The target is a signal transduction histidine kinase from Thauera, possibly just one domain of it.

Target sequence: MMQPPTTDTLDLDILKAVVGDEPEIVVDFLTDFRRVATTTLEALHAALQAGEVERIAGLAHRLKSNARMVGAMALGASSERLEDEAAQGRPIAQLKTSIEALAHELRTVAGEIDRLLA

Starting binder sequence: DDEEEEDAAFIVRFALKVLKYYYRHGKNTAPNYTNLLNFLIYQLEDYDDSEETKRFVKEIEKELEKNKNDAKALEKLILKLIKFFKKKAKQ

Co-folded model of the target and the binder:
Amino acid sequence: MMQPPTTDTLDLDILKAVVGDEPEIVVDFLTDFRRVATTTLEALHAALQAGEVERIAGLAHRLKSNARMVGAMALGASSERLEDEAAQGRPIAQLKTSIEALAHELRTVAGEIDRLLA
Amino acid sequence: DDEEEEDAAFIVRFALKVLKYYYRHGKNTAPNYTNLLNFLIYQLEDYDDSEETKRFVKEIEKELEKNKNDAKALEKLILKLIKFFKKKAKQ
Repeated sequence: MMQPPTTDTLDLDILKAVVGDEPEIVVDFLTDFRRVATTTLEALHAALQAGEVERIAGLAHRLKSNARMVGAMALGASSERLEDEAAQGRPIAQLKTSIEALAHELRTVAGEIDRLLA
Repeated sequence: DDEEEEDAAFIVRFALKVLKYYYRHGKNTAPNYTNLLNFLIYQLEDYDDSEETKRFVKEIEKELEKNKNDAKALEKLILKLIKFFKKKAKQ
């Protein structure tokens, strides 16, 4: 049997461990996460254009924590890499590339959320 | 800073929603509160690794063990943890 390797995209077991299988709460929380993560990505783009490296690190830090909380572990890993790169003073071009990879992962998470809510 | 408060409020909103869910469904029990406490402790340590947070977590874990069968005490402990998280999110 072939299984797609998407468990790192959104692992709902983390949320269900505290709220059980209550679909209303899970839906509400995932919807809220999607909105917050999208807003954070917009702020990351703005901080990148302004060269605000410390702000990039802080935004990545918050997204990492929020992603891990909802079980979006691949997005959390991408956010951690961006946080670390910004904290290490890596070149802006590298931060841009990492933000683009993070944006791709967020689109993947958002697609999985949409599929679950359909 | 409203953006930082909004992001930190995400975990606070989660914790309050879970407490409300537990209360409404008769799940305001010591085992469920312990699950939520352990989850929130993990999230706090992942969010902030300052010495202040480490000492706070040690205190919370000690009170958790002391009160492990007392749902009312555990609920108060969750609210204390939420308050601390709100403080760290504003810093």

All structures and effects described here come from computational prediction, and none has been confirmed by experiment.

The first design makes the binder replacements V18Y and D46N and is predicted to be severely damaging. The new tyrosine in helix 1 reaches the target's Val18, Val19 and Ile25, which the valine touched lightly at most. In helix 2, however, neutral Asn46 gives up the salt bridge to target Arg68. Either that loss or the tyrosine's bulk could be responsible.

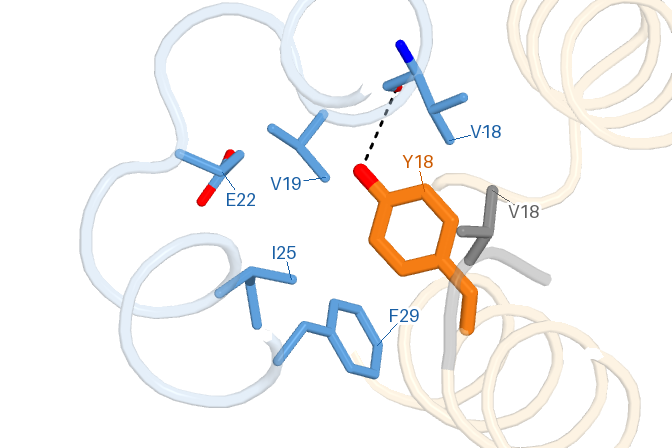
V18Y beside target Val18, Val19 and Ile25, with the old side chain gray, the new one orange and target residues blue. Here and below, any dashes link polar atoms that lie close in one sampled model; the text follows the consensus of the predictions, so the two can differ.

F10H with R13F is computed to be highly unfavorable, and the binder no longer has a reliable placement. In the parent sequence, Phe10 rests against the target's Phe29, Phe33, Met69 and Val70, while Arg13 pairs with target Asp32. A polar ring probably suits that nonpolar patch poorly, and phenylalanine cannot supply the missing charge.

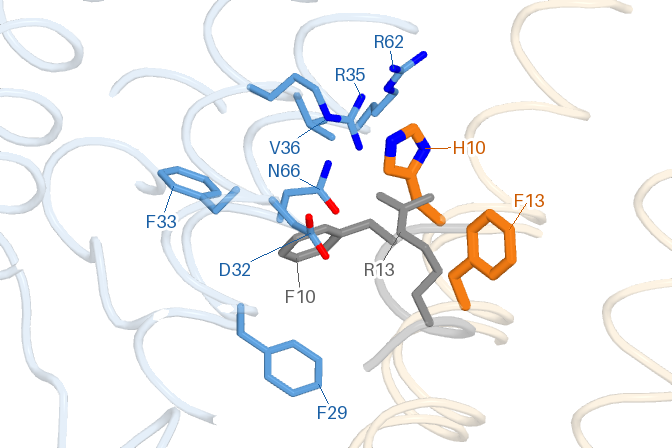
F10H and R13F near target Phe29, Asp32 and Phe33.

Combining F10Q, R13K and F39M is predicted to destabilize the complex. Gln10 only grazes target Val36 and Asn66, Lys13 does not hold the salt bridge, and the binder shifts. Met39 keeps the old contacts with target Val18 and Met69, so the losses in helix 1 are the more visible explanation.

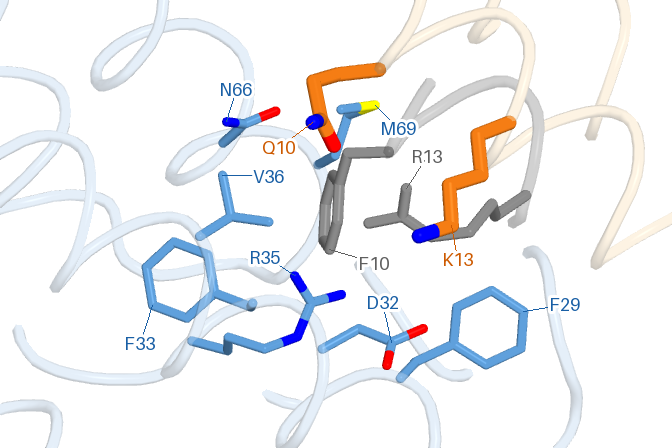
F10Q and R13K near target Phe29, Asp32, Val36 and Asn66.

The pair I11M and Q43H is predicted to be advantageous. Both binder positions still touch target Met69, and His43 in helix 2 also lies against target Arg68. Flexible methionine may fit better than branched isoleucine, and a flat ring can rest along an arginine, though the two effects cannot be separated. This design becomes the parent sequence.

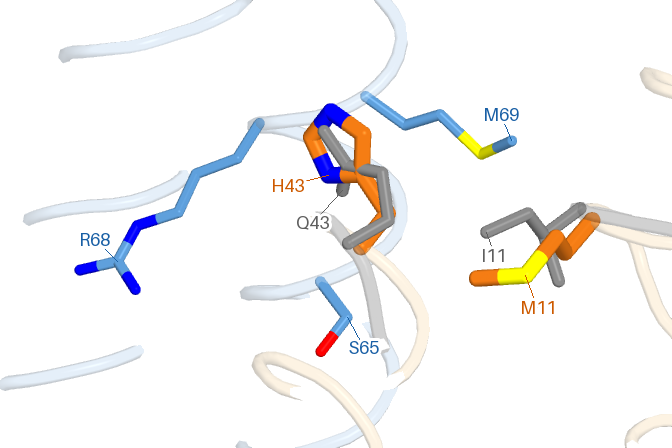
Q43H and I11M beside target Arg68 and Met69.

A design with F39M and D46Y is predicted to destabilize the complex greatly. Met39 retains the phenylalanine's partners, but Tyr46 exchanges the salt bridge with target Arg68 for glancing contact, and binder His43 loses that arginine too. A large ring at position 46 may disturb this edge of the interface.

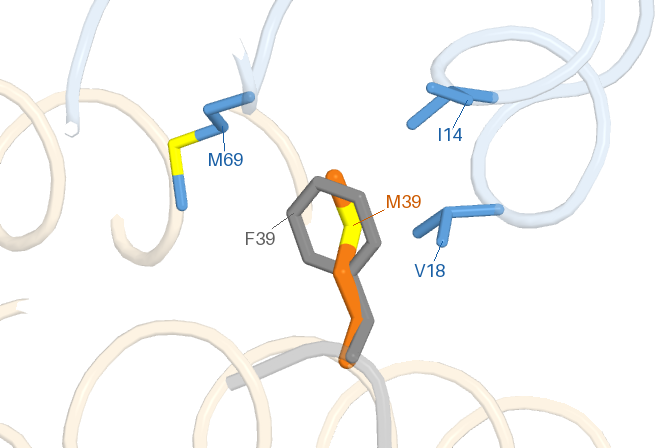
F39M beside target Ile14, Val18 and Met69.

H43F together with D46N is predicted to be tolerated, without displacing the parent sequence. Both positions let go of target Arg68, but the binder shifts: Asn46 forms a backbone hydrogen bond to target Ser65, and binder Glu6 and Asp7 engage target Arg62 and Asn66, respectively. These contacts may compensate, suggesting that the Arg68 salt bridge is dispensable in some settings.

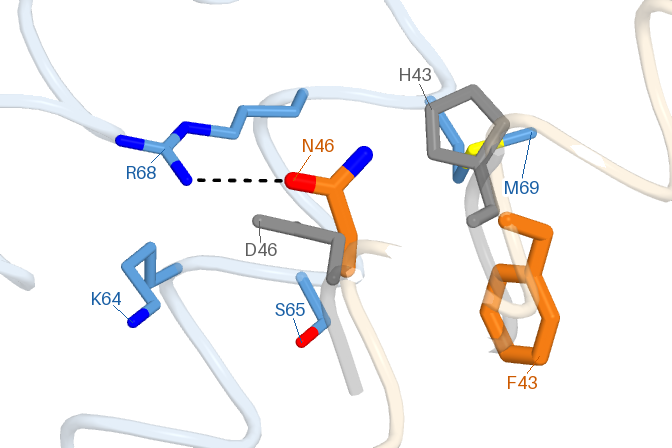
D46N and H43F near target Ser65, Arg68 and Met69.

The helix 1 replacements M11Q, F14W and K17E are computed to be strongly unfavorable. Gln11 gains a hydrogen bond to target Asn66, but Trp14 loses the phenylalanine's contact with target Val18. Glu17 still touches target Phe29, now placing a negative charge near the acidic Asp28 and Asp32. Poor ring fit and repulsion are both plausible causes.

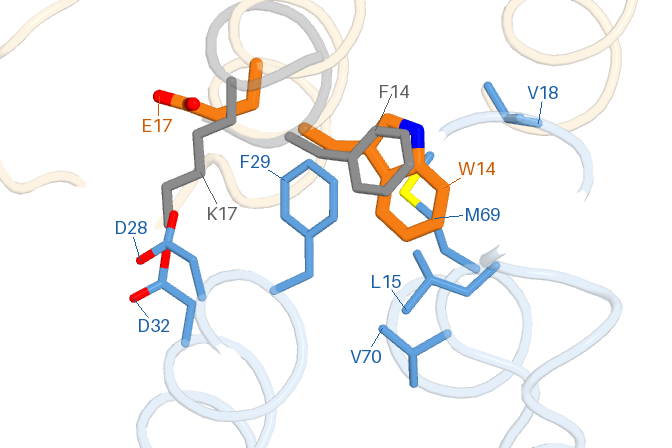
F14W and K17E near target Val18, Asp28, Phe29 and Asp32.

Y21V with H43S is predicted to be damaging. Tyr21 in helix 1 hydrogen-bonds to the backbone of target Val19 and covers Glu22 and Ile25, whereas valine reaches only Ile25. Ser43 keeps target Met69 but loses Arg68. Both new side chains seem too short to do the work of the rings.

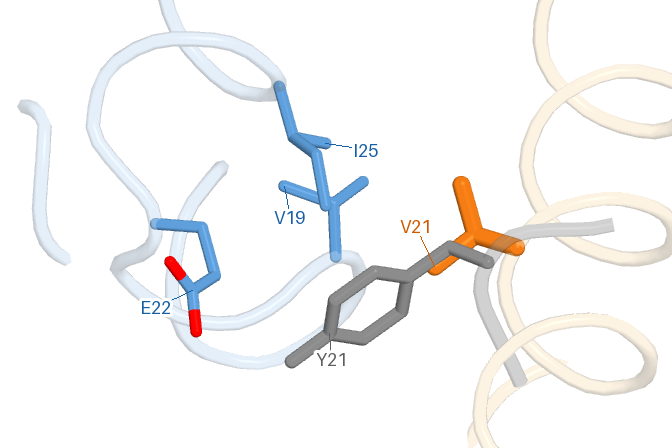
Y21V beside target Val19, Glu22 and Ile25.

Introducing A15G and H25R in helix 1 is predicted to stabilize the complex. Neither old residue had a lasting target contact, nor does Gly15, but Arg25 forms a salt bridge with Glu22 in a target loop. Binder Asn35 also gains a hydrogen bond to the backbone of target Ala17. The charge pair is a plausible contributor, and both replacements enter the parent sequence.

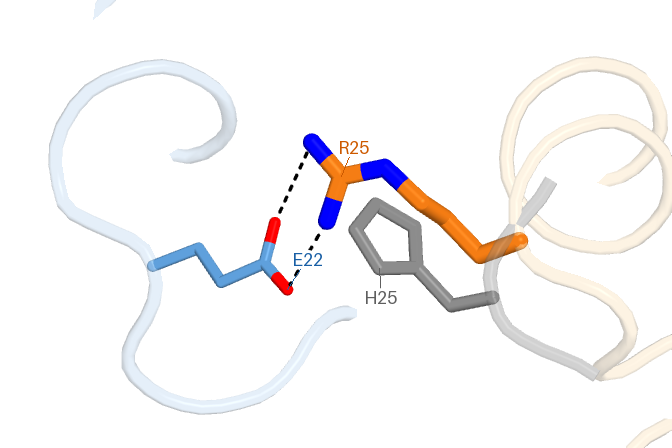
H25R beside target Glu22.

M11F and F14L together are computed to be unfavorable. Phe11 touches target Met69 just as methionine did. Leu14 also keeps Met69 but no longer reaches the target's Leu15, Val18 or Phe29, so nonpolar character alone appears insufficient at position 14.

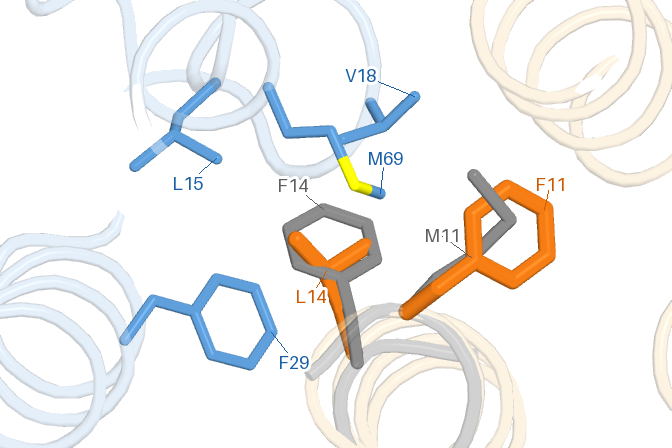
F14L and M11F near target Leu15, Val18, Phe29 and Met69.

The design carrying Y21E and F39M is predicted to be severely damaging. Glu21 loses the tyrosine's hydrogen bond to target Val19 and brings a negative charge toward target Glu22, which likely repels it. Met39 also misses target Ile14, which Phe39 touches in this parent sequence.

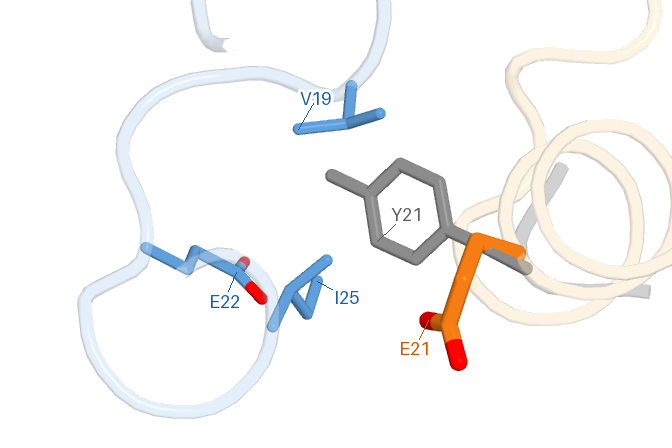
Y21E beside target Val19, Glu22 and Ile25.

K27R with H43V is predicted to destabilize the complex. Arg27, in the binder's loop, turns a faint contact with target Glu22 into a salt bridge, and Val43 still touches target Met69. Binder Tyr21, however, loses its hold on target Val19. That loss may matter, as may a branched valine that is ill suited to a helix.

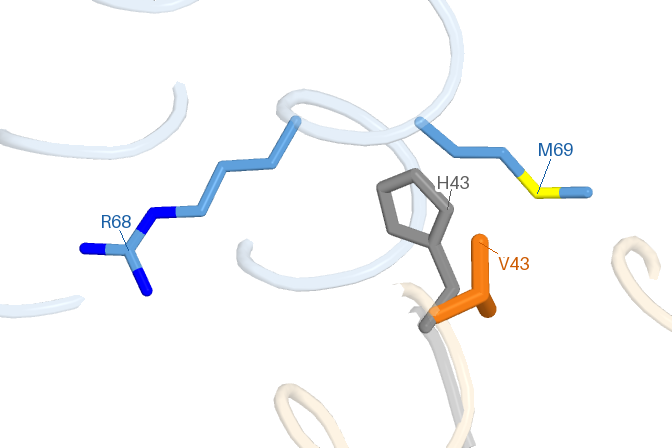
H43V beside target Arg68 and Met69.

The set V18A, K20R and K27R is computed to be favorable. Ala18 eases away from target Val19 and Phe29, while position 20 still has no stable partner. Arg27 hydrogen-bonds to the backbone of target Val19, as Tyr21 moves its own hydrogen bond from there to target Asp28. Binder Phe14 now reaches Val19, perhaps because alanine leaves room. No single replacement can be credited, and all three join the parent sequence.

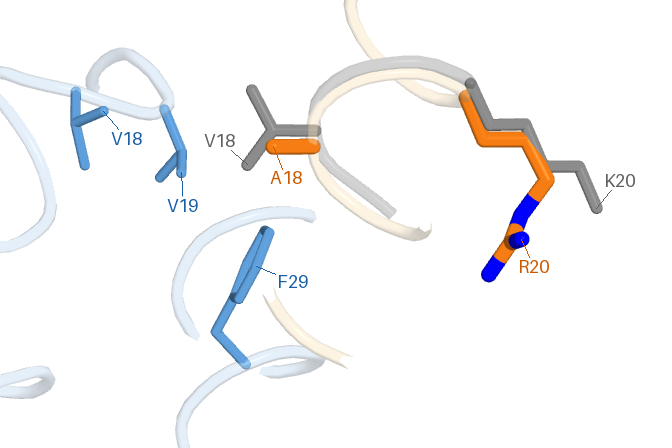
V18A and K20R near target Val18, Val19 and Phe29.

In helix 2, F39L plus Y47I is predicted to destabilize the complex markedly. Leu39 preserves the contacts with target Val18 and Met69. Tyr47 had lain across the target's His61, Arg62 and Ser65, with a backbone hydrogen bond to His61, but isoleucine only brushes this surface. Binder Asp46 also loses its salt bridge, suggesting that the tyrosine helps seat this end of the helix.

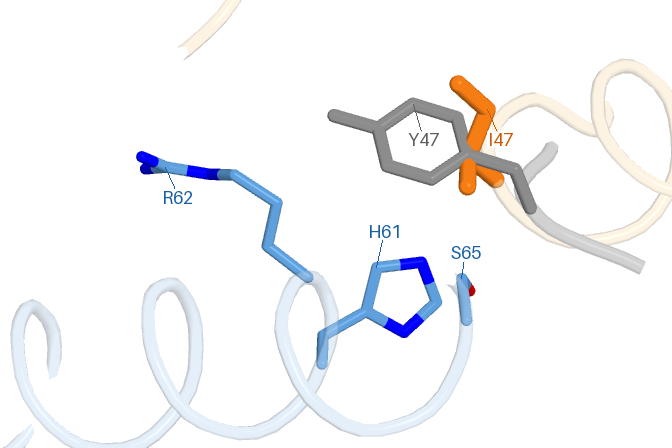
Y47I beside target His61, Arg62 and Ser65.

D7E combined with R27M is predicted to be tolerated, and the parent sequence stays. Longer than aspartate, Glu7 in helix 1 reaches target Thr40 with a hydrogen bond and Arg62 with a salt bridge. Met27 cannot hydrogen-bond to target Val19 as arginine did, and binder Arg25 loses a salt bridge to target Glu24. Gains and losses may cancel.

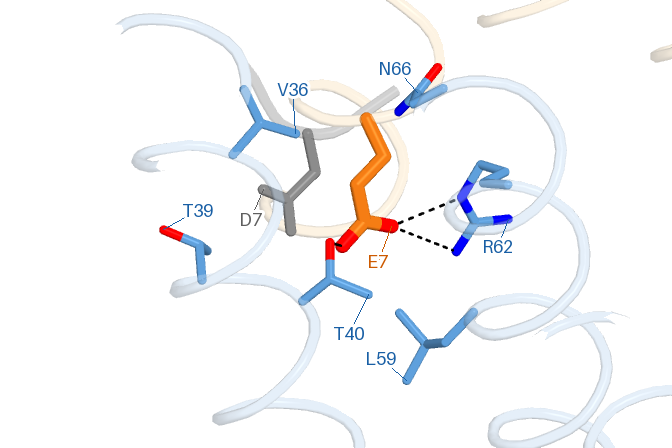
D7E near target Val36, Thr40 and Arg62.

The replacements M11V, F39V and Y47T are computed to be unfavorable. Val11 keeps target Met69, but Val39 no longer reaches target Val18, and Thr47 makes only slight contact with target His61 and Ser65. Short, branched side chains apparently cover less of the target than the aromatic rings did.

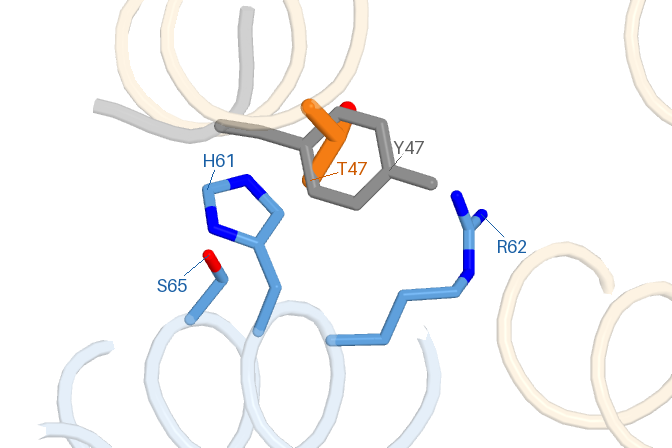
Y47T beside target His61, Arg62 and Ser65.

A design with Y22M, N35R and D46K is predicted to be tolerated, leaving the parent sequence in place. Binder positions 22 and 35 give up hydrogen bonds to the backbone of target Val18 and Ala17, and Lys46 loses the salt bridge to target Arg68. The contacts do not explain the lack of a penalty, but these polar links seem replaceable.

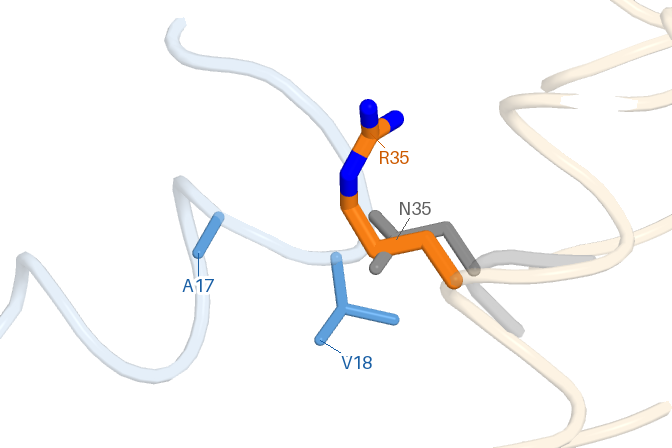
N35R beside target Ala17 and Val18.

F14I with D46W is predicted to be highly damaging. Ile14 keeps target Phe29 and Met69 but loses Leu15, Val18 and Val19, while Trp46 lies against target Arg68 without pairing with its charge. The result fits the earlier setbacks that involved replacing Phe14 or putting a large ring at position 46.

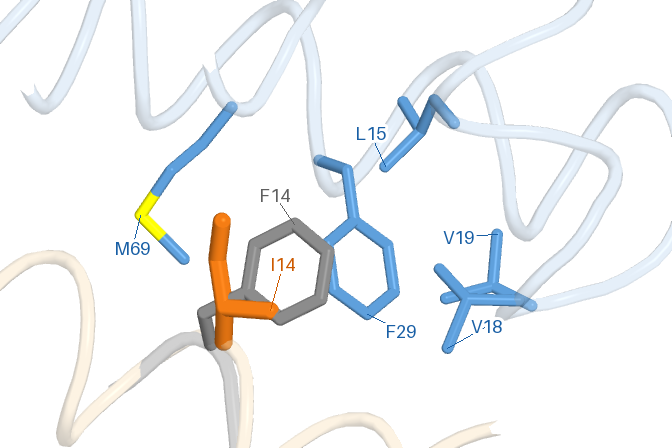
F14I among target Leu15, Val18, Val19, Phe29 and Met69.

The best design carries I11M, A15G, V18A, K20R, H25R, K27R and Q43H. It is computed to be far more favorable than the starting binder, with a confidently predicted interface.

Final binder sequence: DDEEEEDAAFMVRFGLKALRYYYRRGRNTAPNYTNLLNFLIYHLEDYDDSEETKRFVKEIEKELEKNKNDAKALEKLILKLIKFFKKKAKQ

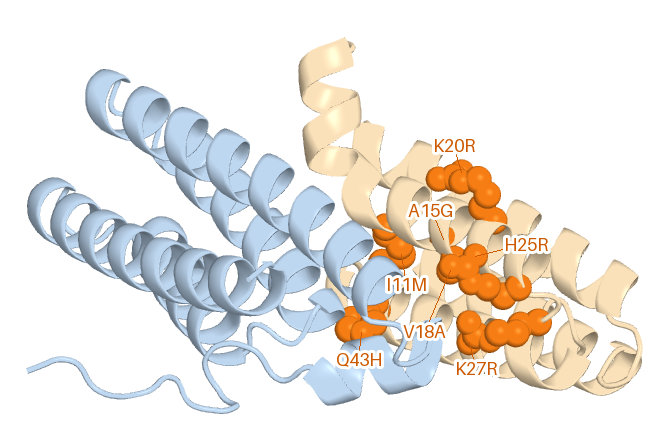
The final complex, with the target pale blue, the binder pale orange and side chains that differ from the start as orange spheres.

Against this target, the predictions favor an aromatic core: binder Phe10, Phe14 and Phe39 over the nonpolar surface around target Val18, Phe29, Phe33 and Met69, flanked by Tyr21 at target Ile25 and Asp28 and by Tyr47 at target His61 and Ser65. Every design that replaces one of these rings fares worse, although always with other changes alongside. The favored designs also place methionine at binder position 11 and histidine at 43 against target Met69, and the best has a small residue at 18.

Around this core, the predictions favor positive binder side chains facing the target's acidic residues: Arg13 at Asp32, Lys17 at Asp28 and Arg25 at Glu22 and Glu24. The polar contacts of binder positions 22, 27, 35 and 46 appear more negotiable. The changes to avoid are polar residues at binder position 10, smaller side chains or tryptophan at 14, negative charge at 17 or 21, short side chains at 43 or 47, and bulky rings at 18 or 46.